Interviewer: What is the target, and where does the binder sit?

Designer: It is the BRCT domain of DNA ligase from Brevibacillus brevis. The binder, a nanobody, sits on a mostly helical surface of charged and hydrophobic residues, bordered by loops. All structures and binding effects here come from evaluating computer models, not from measurement.

Interviewer: The target sequence is: GADLPFSGKTIVLTGTLTQMSRQEAEEAIARLGGKVTGSVSKKTDLVIAGEKAGSKLEKAEKLGVAVMDEAGFLQVLESNA

The starting nanobody is: QVQLVETGGGLVQPGGSLRLSCAASGFTFRVFGMGWARQVPGKGLEWVSRIKPGGSKYYQDSVKGRFTISRDNAKSTVYLQMNSLKPEDTAVYYCAKLWYFEYSRAELWGQGTQVTVSS

Backbone model:
């Protein structure tokens, strides 16, 4: 069977999403197998960055953590709708 | 900005038909479920019909067989075909953008369109 796209992934949301609330995004990530946390660390698998992303995006870049913008996030949601 | 605009309401006699349209903009329409709810005078808001991104449909019992929900992803538009209308269908009808995976919750409502079924 297909694995969920965020299965086993620790994810941080930062910035402002334009197409859904943060709560909705967190629930979508959870239903797609992910775990949303508040802080970026070396164990973070992905940062999803909306508009005006701040220090969490900078920390992700410094630590080499993968970054996805809102368009990329929506593409994942579309593929699993 | 996310926007929903309903059209197609009006005055119709019992037994008549109306087709409501809801034009959506500002979001990736095909990702989200859509729905129609109505505000009956003196009562709360109630779900009429919902449609998933993949096309699966839900109807409240009182409208089954009379109403048909549909969507056109290319036009970012959801429709409600209302046949065999009854006076109890009189309401303001609202289009809704639903939560991803949570089709009983609306994120955003349109401004509404009045449907009046009267002799």
């Amino acid at each position: 069977g297909a694995d969920l796209p965020f299965s086993g992934k620790t994810i941080v949301l930062t910035g402002t999403l334009t197409q859904m609330s943060r709560q909705e995004a967190e629930e979508a990530i959870a239903r797609l197998g992910g775990k949303v946390t508040g802080s970026v660390s070396k164990k973070t698998d992905l940062v999803i960055a909306g508009e005006k992303a701040g220090s969490k995006l900078e920390k992700a870049e410094k630590l080499g953590v993968a970054v996805m913008d809102e368009a990329g996030f929506l593409q994942v949601l579309e593929s699993n709708a | 900005q996310v926007q929903l605009v309903e059209t197609g309401g009006g005055l119709v006699q019992p037994g008549g038909s109306l087709r409501l349209s809801c034009a959506a903009s500002g979001f990736t329409f095909r990702v989200f479920g859509m729905g129609w709810a109505r505000q009956v005078p003196g009562k709360g808001l109630e779900w009429v019909s919902r449609i998933k991104p993949g096309g699966s449909k839900y109807y409240q019992d009182s409208v089954k067989g009379r109403f048909t929900i549909s969507r056109d992803n290319a036009k970012s538009t959801v429709y409600l075909q209302m046949n065999s209308l009854k006076p109890e269908d009189t309401a303001v009808y609202y289009c809704a953008k639903l939560w991803y995976f949570e089709y009983s919750r609306a994120e955003l409502w349109g401004q509404g369109t009045q449907v009046t079924v009267s002799s």

Numbering runs sequentially along each chain, not by an antibody scheme. What does changing the binder's phenylalanine 101 to tryptophan do?

Designer: Phe101, in CDR3, rests against the target's Arg31 and Leu32, and its backbone hydrogen-bonds to that arginine. With tryptophan, predicted binding is much weaker. No reliable pose emerges, perhaps because the larger ring does not fit.

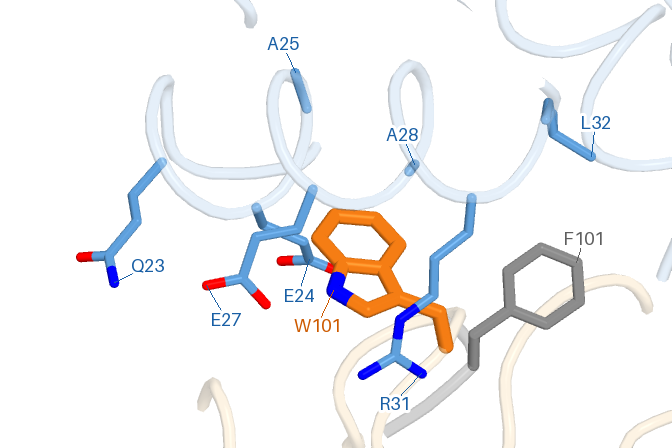
Phenylalanine 101 to tryptophan, overlaid on the earlier pose, with the old side chain gray, the new one orange and target residues, including Arg31 and Leu32, blue. Each close-up shows one of several predicted models, with close polar atoms joined by dashes; the text follows the consensus of the predictions, so the two can differ.

Interviewer: And proline 53 to valine, in CDR2?

Designer: Pro53 touches the target's Ala81. The predicted effect is strongly negative, and the binder's placement becomes uncertain. Valine is also hydrophobic, so proline's hold on the loop shape may be what matters.

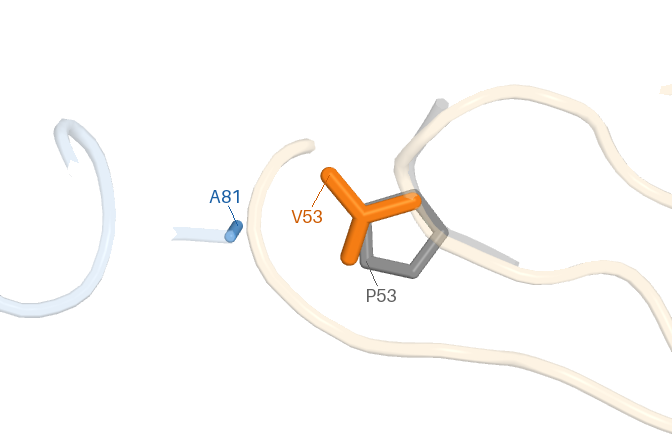
Proline 53 to valine, overlaid on the earlier pose beside target Ala81.

Interviewer: What about phenylalanine 101 to asparagine?

Designer: This replaces the ring lying against the target's Arg31 and Leu32. Predicted binding is weaker, with no dependable pose. A polar amide may be a poor neighbor for the leucine.

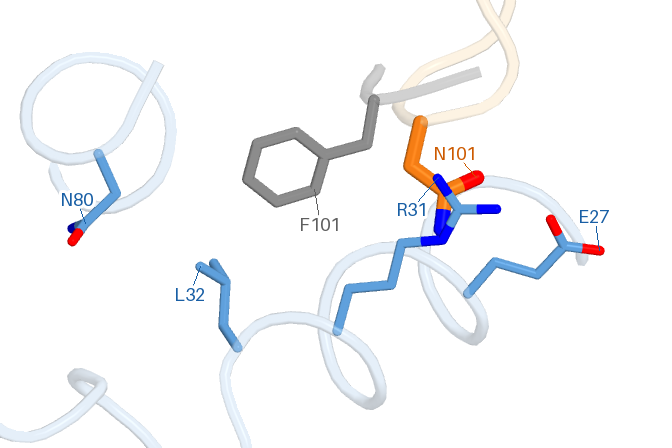
Phenylalanine 101 to asparagine, overlaid on the earlier pose near target Arg31 and Leu32.

Interviewer: How does arginine 30 to serine fare?

Designer: Arg30, in CDR1, lies against the target's Glu78 and forms a salt bridge with it. The substitution is predicted to be very harmful. The pose is unresolved, but a short, neutral serine presumably cannot replace that charge pair.

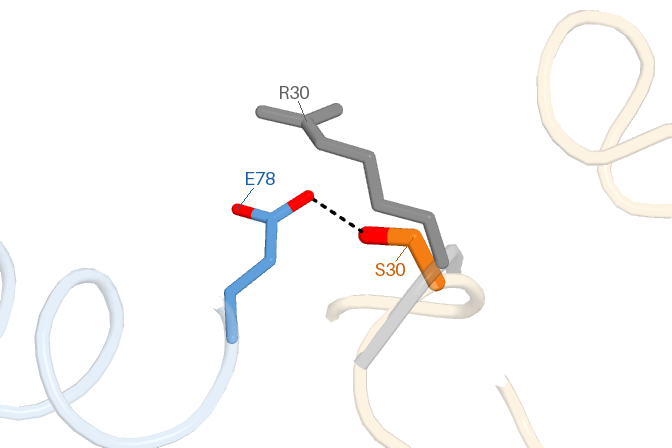
Arginine 30 to serine, with target Glu78.

Interviewer: And phenylalanine 101 to glycine?

Designer: That removes the side chain touching the target's Arg31 and Leu32. Predicted binding is stronger, and this variant becomes the running best. Only the backbone hydrogen bond to Arg31 remains. Since asparagine is also smaller yet does worse, I suspect the loop benefits from glycine's flexibility or its complete lack of a side chain.

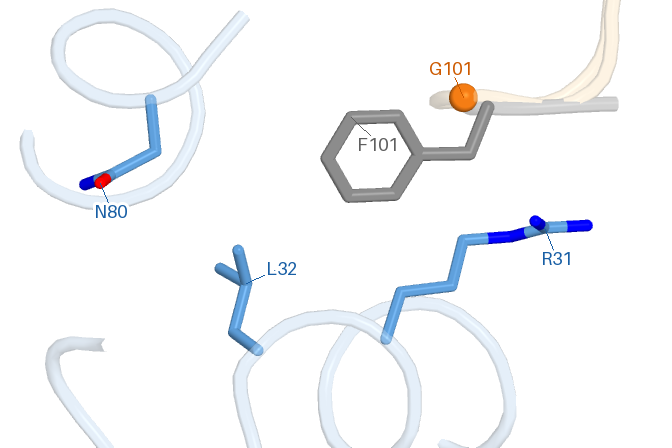
Phenylalanine 101 to glycine, with target Arg31, Leu32 and Asn80.

Interviewer: Keeping Gly101, what does tryptophan 99 to glutamate do?

Designer: Trp99, in CDR3, spreads across the target's Gln23, Glu24 and Glu27. Predicted binding is far weaker, and the model finds no convincing arrangement. The likely causes are lost surface contact and a negative charge facing two glutamates.

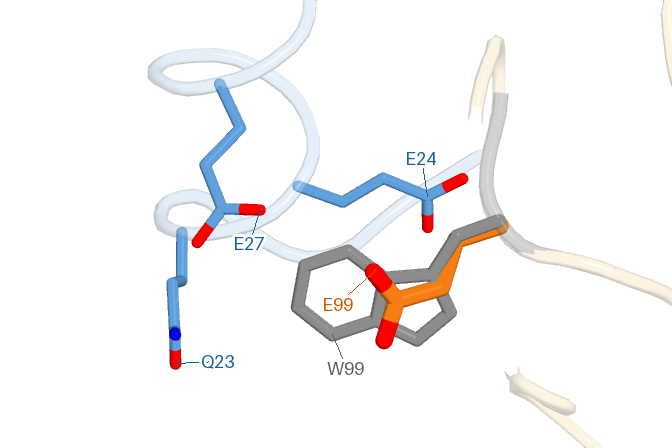
Tryptophan 99 to glutamate, overlaid on the earlier pose by target Gln23, Glu24 and Glu27.

Interviewer: What about phenylalanine 32 to tyrosine?

Designer: Phe32, in CDR1, leans on the target's Met20. The predicted effect is strongly negative, leaving no trustworthy pose. Tyrosine adds just a hydroxyl, which may be costly to bury at a hydrophobic contact.

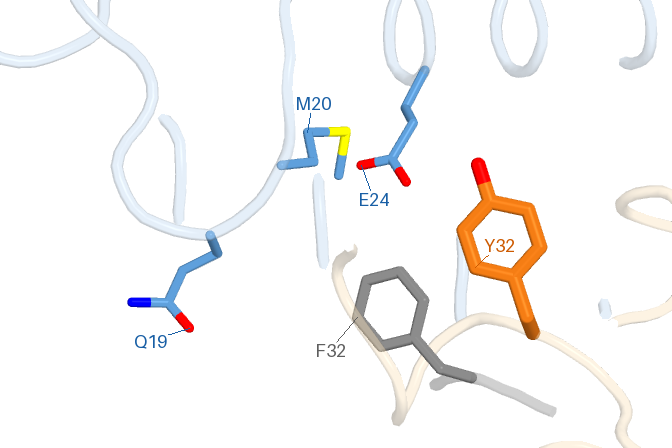
Phenylalanine 32 to tyrosine, with target Gln19, Met20 and Glu24.

Interviewer: And tyrosine 100 to tryptophan?

Designer: Tyr100, in CDR3, contacts the target's Ala28, Leu77 and Ala81. It hydrogen-bonds to the target backbone at Leu77 and Asn80, and through its own backbone to Glu24. The substitution is predicted to be helpful and joins the running best.

Tryptophan keeps all of this except the hydrogen bond to Asn80, and adds packing against the target's Arg31, Leu32 and Asn80. The binder's Phe32 also reaches target Leu74. The larger ring probably fills this mostly hydrophobic patch more completely.

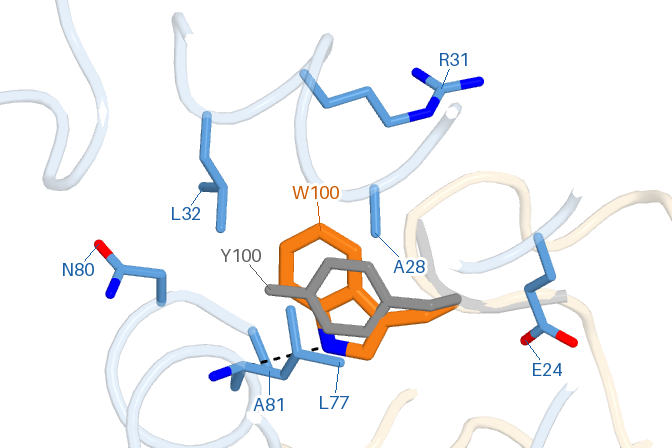
Tyrosine 100 to tryptophan, with target Ala28, Arg31, Leu32, Leu77 and neighbors.

Interviewer: With Gly101 and Trp100 in place, how does tryptophan 99 to leucine fare?

Designer: It gives up the ring spanning the target's Gln23, Glu24 and Glu27, and predicted binding is weaker. Leucine reaches only Glu24, suggesting that this position needs breadth as well as hydrophobicity.

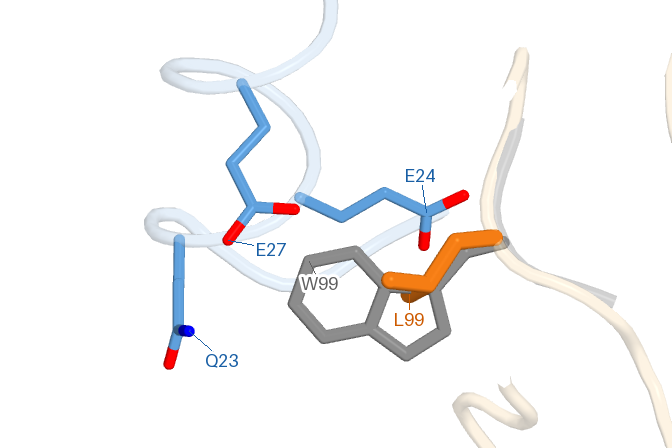
Tryptophan 99 to leucine, with target Gln23, Glu24 and Glu27.

Interviewer: What about tyrosine 103 to methionine?

Designer: Tyr103, in CDR3, only grazes the target's Ala81. The change is predicted to be harmless but no improvement, so it is not kept. Methionine has no consistent contact, and the binder's Arg105 now sits near the like-charged target Arg31. Position 103 seems peripheral.

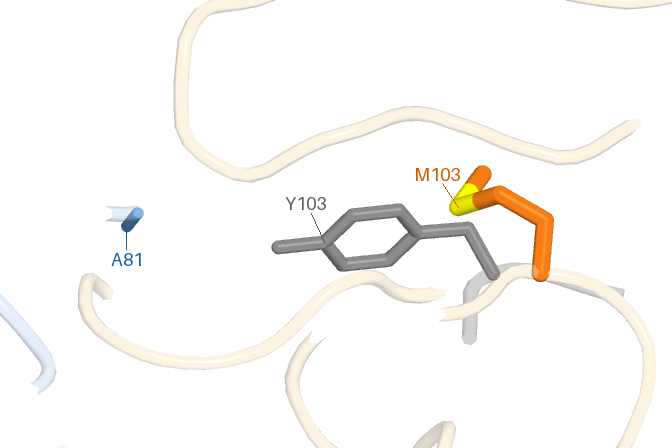
Tyrosine 103 to methionine, with target Ala81.

Interviewer: And glycine 101 to tryptophan?

Designer: Gly101 offers a backbone hydrogen bond to the target's Arg31. With the ring added, predicted binding is much weaker. Tryptophan lies against that arginine, but the hydrogen bond disappears, which suggests that backbone placement matters more here than packing.

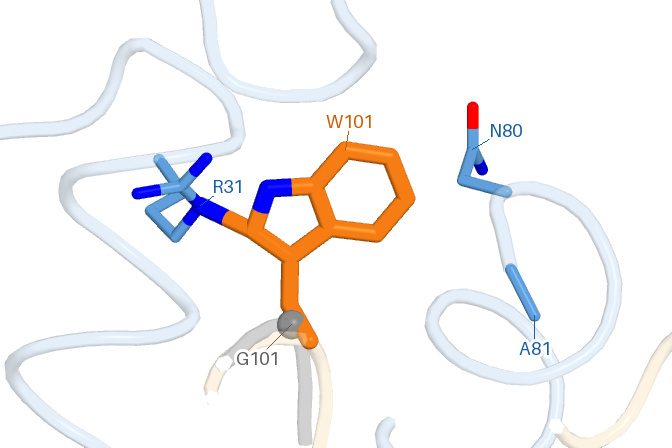
Glycine 101 to tryptophan, with target Arg31, Asn80 and Ala81.

Interviewer: What does glutamate 102 to tyrosine do?

Designer: Glu102, in CDR3, forms a salt bridge with the target's Arg31 while sitting near its like-charged Glu27. The predicted effect is negative. Tyrosine hydrogen-bonds to Glu27 and rests on Arg31, but these contacts apparently do not repay the lost charge pair.

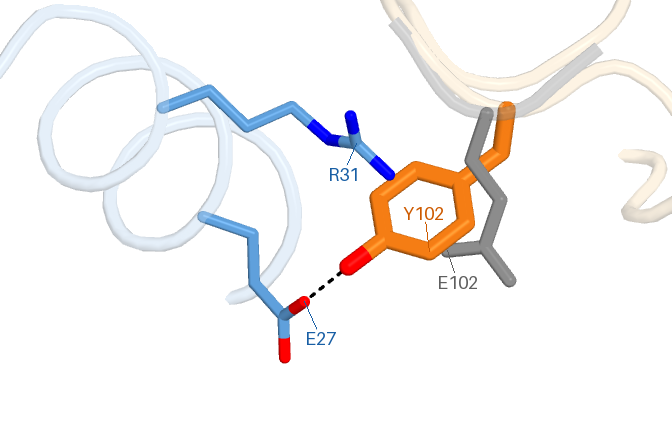
Glutamate 102 to tyrosine, with target Glu27 and Arg31.

Interviewer: How about arginine 105 to isoleucine?

Designer: In the running best, this CDR3 arginine makes a salt bridge with the target's Glu27. Replacing it is predicted to be very harmful. Isoleucine finds no lasting contact. The binder's Glu102 is no longer close to target Glu27, but losing the bridge seems to outweigh that relief.

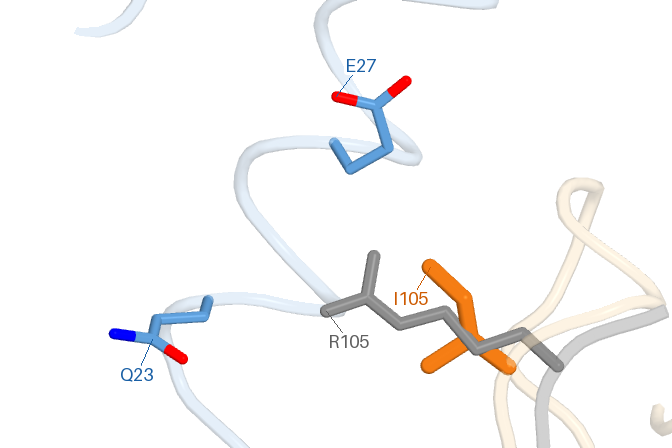
Arginine 105 to isoleucine, with target Gln23 and Glu27.

Interviewer: And tryptophan 99 to arginine?

Designer: This puts a positive charge where the ring covers the target's Gln23, Glu24 and Glu27. Predicted binding is far weaker. Arginine touches Glu24 and even forms a salt bridge with Glu27, so complementary charge appears unable to replace broad packing.

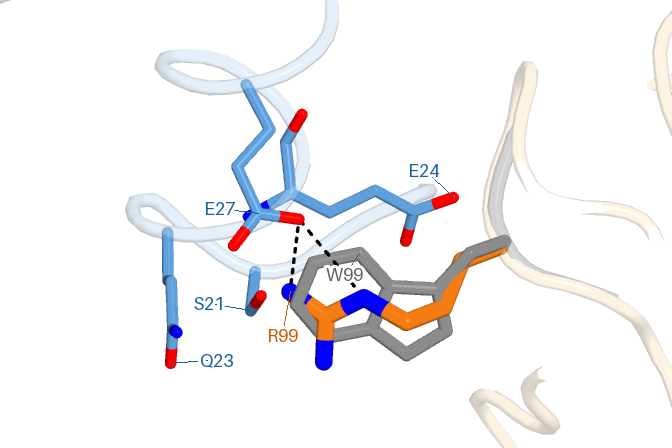
Tryptophan 99 to arginine, with target Ser21, Gln23, Glu24 and Glu27.

Interviewer: What about threonine 28 to lysine?

Designer: Thr28, in CDR1, hydrogen-bonds to the target's Gln19 through both backbone and side chain. The substitution is predicted to be harmful. Lysine keeps the backbone bond and gains a salt bridge with target Glu78, but the side-chain bond goes, and the binder's Phe32 loses target Leu74. Those losses probably exceed the gain.

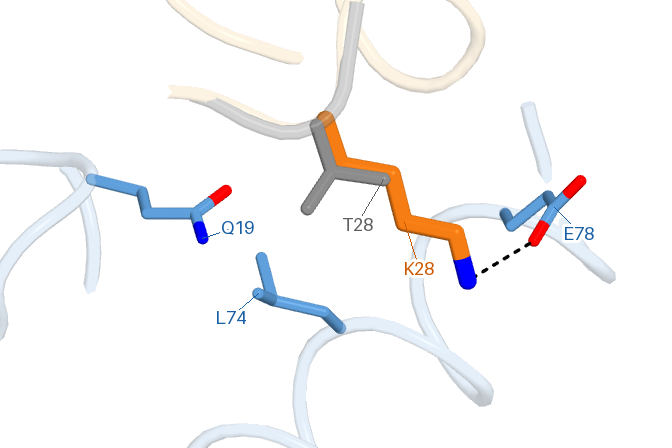
Threonine 28 to lysine, with target Gln19, Leu74 and Glu78.

Interviewer: How does tryptophan 99 to histidine fare?

Designer: A smaller ring replaces the one lying across the target's Gln23, Glu24 and Glu27. The predicted effect is strongly negative. Histidine merely brushes the two glutamates, and is likely too small and polar to cover this surface.

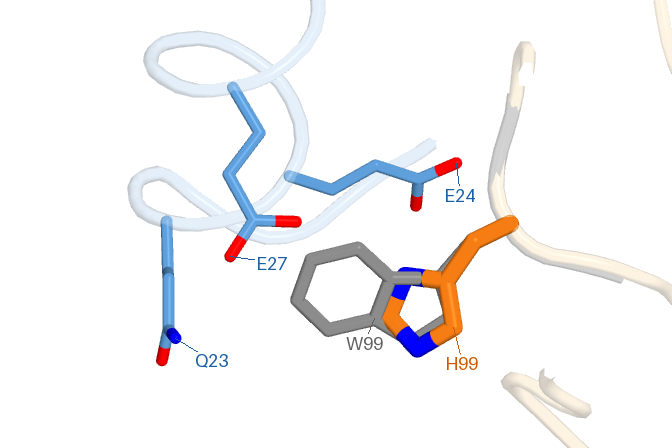
Tryptophan 99 to histidine, with target Gln23, Glu24 and Glu27.

Interviewer: And tryptophan 100 to lysine?

Designer: Trp100 occupies the patch around the target's Ala28, Leu32, Leu77 and Ala81. With lysine, predicted binding is much weaker, and the binder has no well-defined placement. A flexible, charged chain presumably suits those nonpolar neighbors poorly.

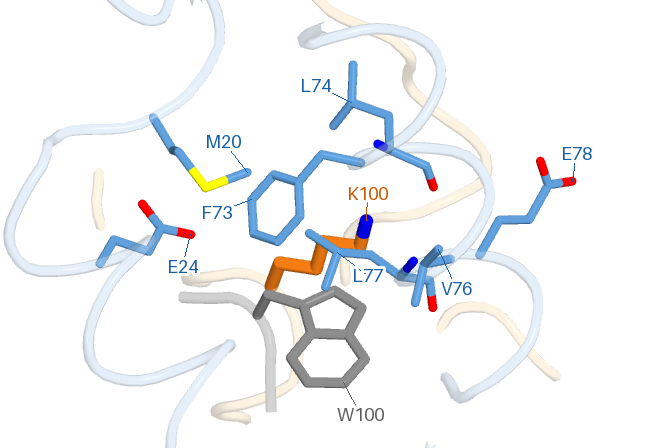
Tryptophan 100 to lysine, overlaid on the earlier pose near target Met20, Glu24, Leu74 and Leu77.

Interviewer: What does glutamate 107 to serine do?

Designer: Glu107, in CDR3, sits close to the target's Glu24, another negative charge. The predicted effect is positive, and this variant becomes the running best. Serine makes only faint contact with Glu24, so the gain probably comes from removing repulsion.

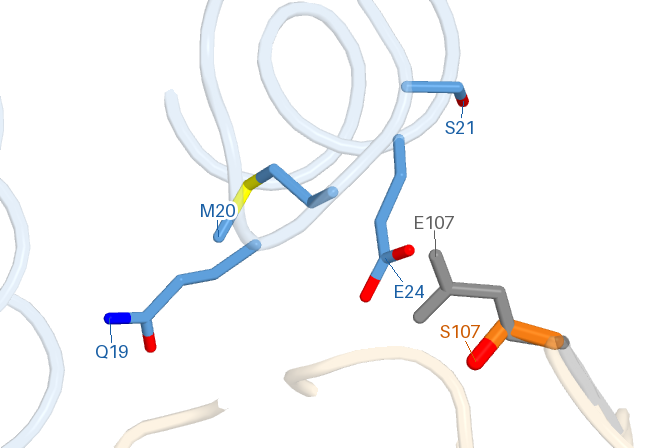
Glutamate 107 to serine, with target Gln19, Met20, Ser21 and Glu24.

Interviewer: Which design is best overall?

Designer: The one combining phenylalanine 101 to glycine, tyrosine 100 to tryptophan and glutamate 107 to serine. Its predicted binding is much stronger than the starting design's, and its interface is modelled with confidence.

Its sequence is: QVQLVETGGGLVQPGGSLRLSCAASGFTFRVFGMGWARQVPGKGLEWVSRIKPGGSKYYQDSVKGRFTISRDNAKSTVYLQMNSLKPEDTAVYYCAKLWWGEYSRASLWGQGTQVTVSS

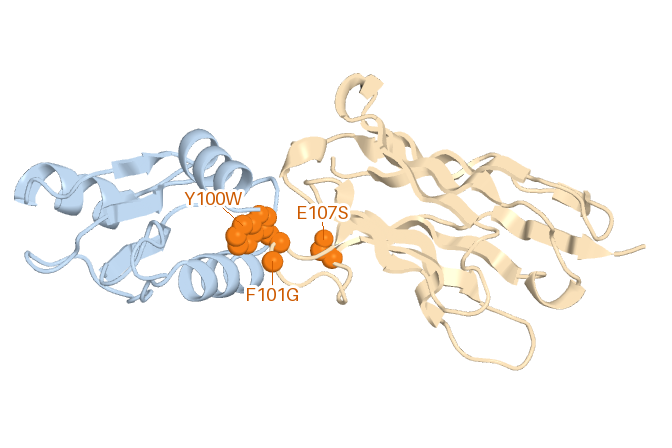
The final complex, with the target pale blue, the binder pale orange and side chains that differ from the start as orange spheres.

Interviewer: So what does this target want from a binder?

Designer: The predictions favor two broad rings in CDR3: Trp99 across the target's Gln23, Glu24 and Glu27, and Trp100 on the hydrophobic patch around its Leu77. Beside them, they favor glycine at 101, with its backbone bonded to target Arg31.

In the other loops, they favor Thr28 hydrogen-bonding to target Gln19, a nonpolar Phe32 against target Met20, and Pro53 by target Ala81. The binder's Arg30 and Arg105 supply positive partners for the target's Glu78 and Glu27. Glutamate is preferred to tyrosine at binder position 102, although its salt bridge is absent from the final model, so the reason is uncertain.

The predictions disfavor tryptophan or asparagine at 101, a hydroxyl on the ring at 32, a negative charge at 107, and trading either central tryptophan for something smaller or charged, even when that offers a new salt bridge.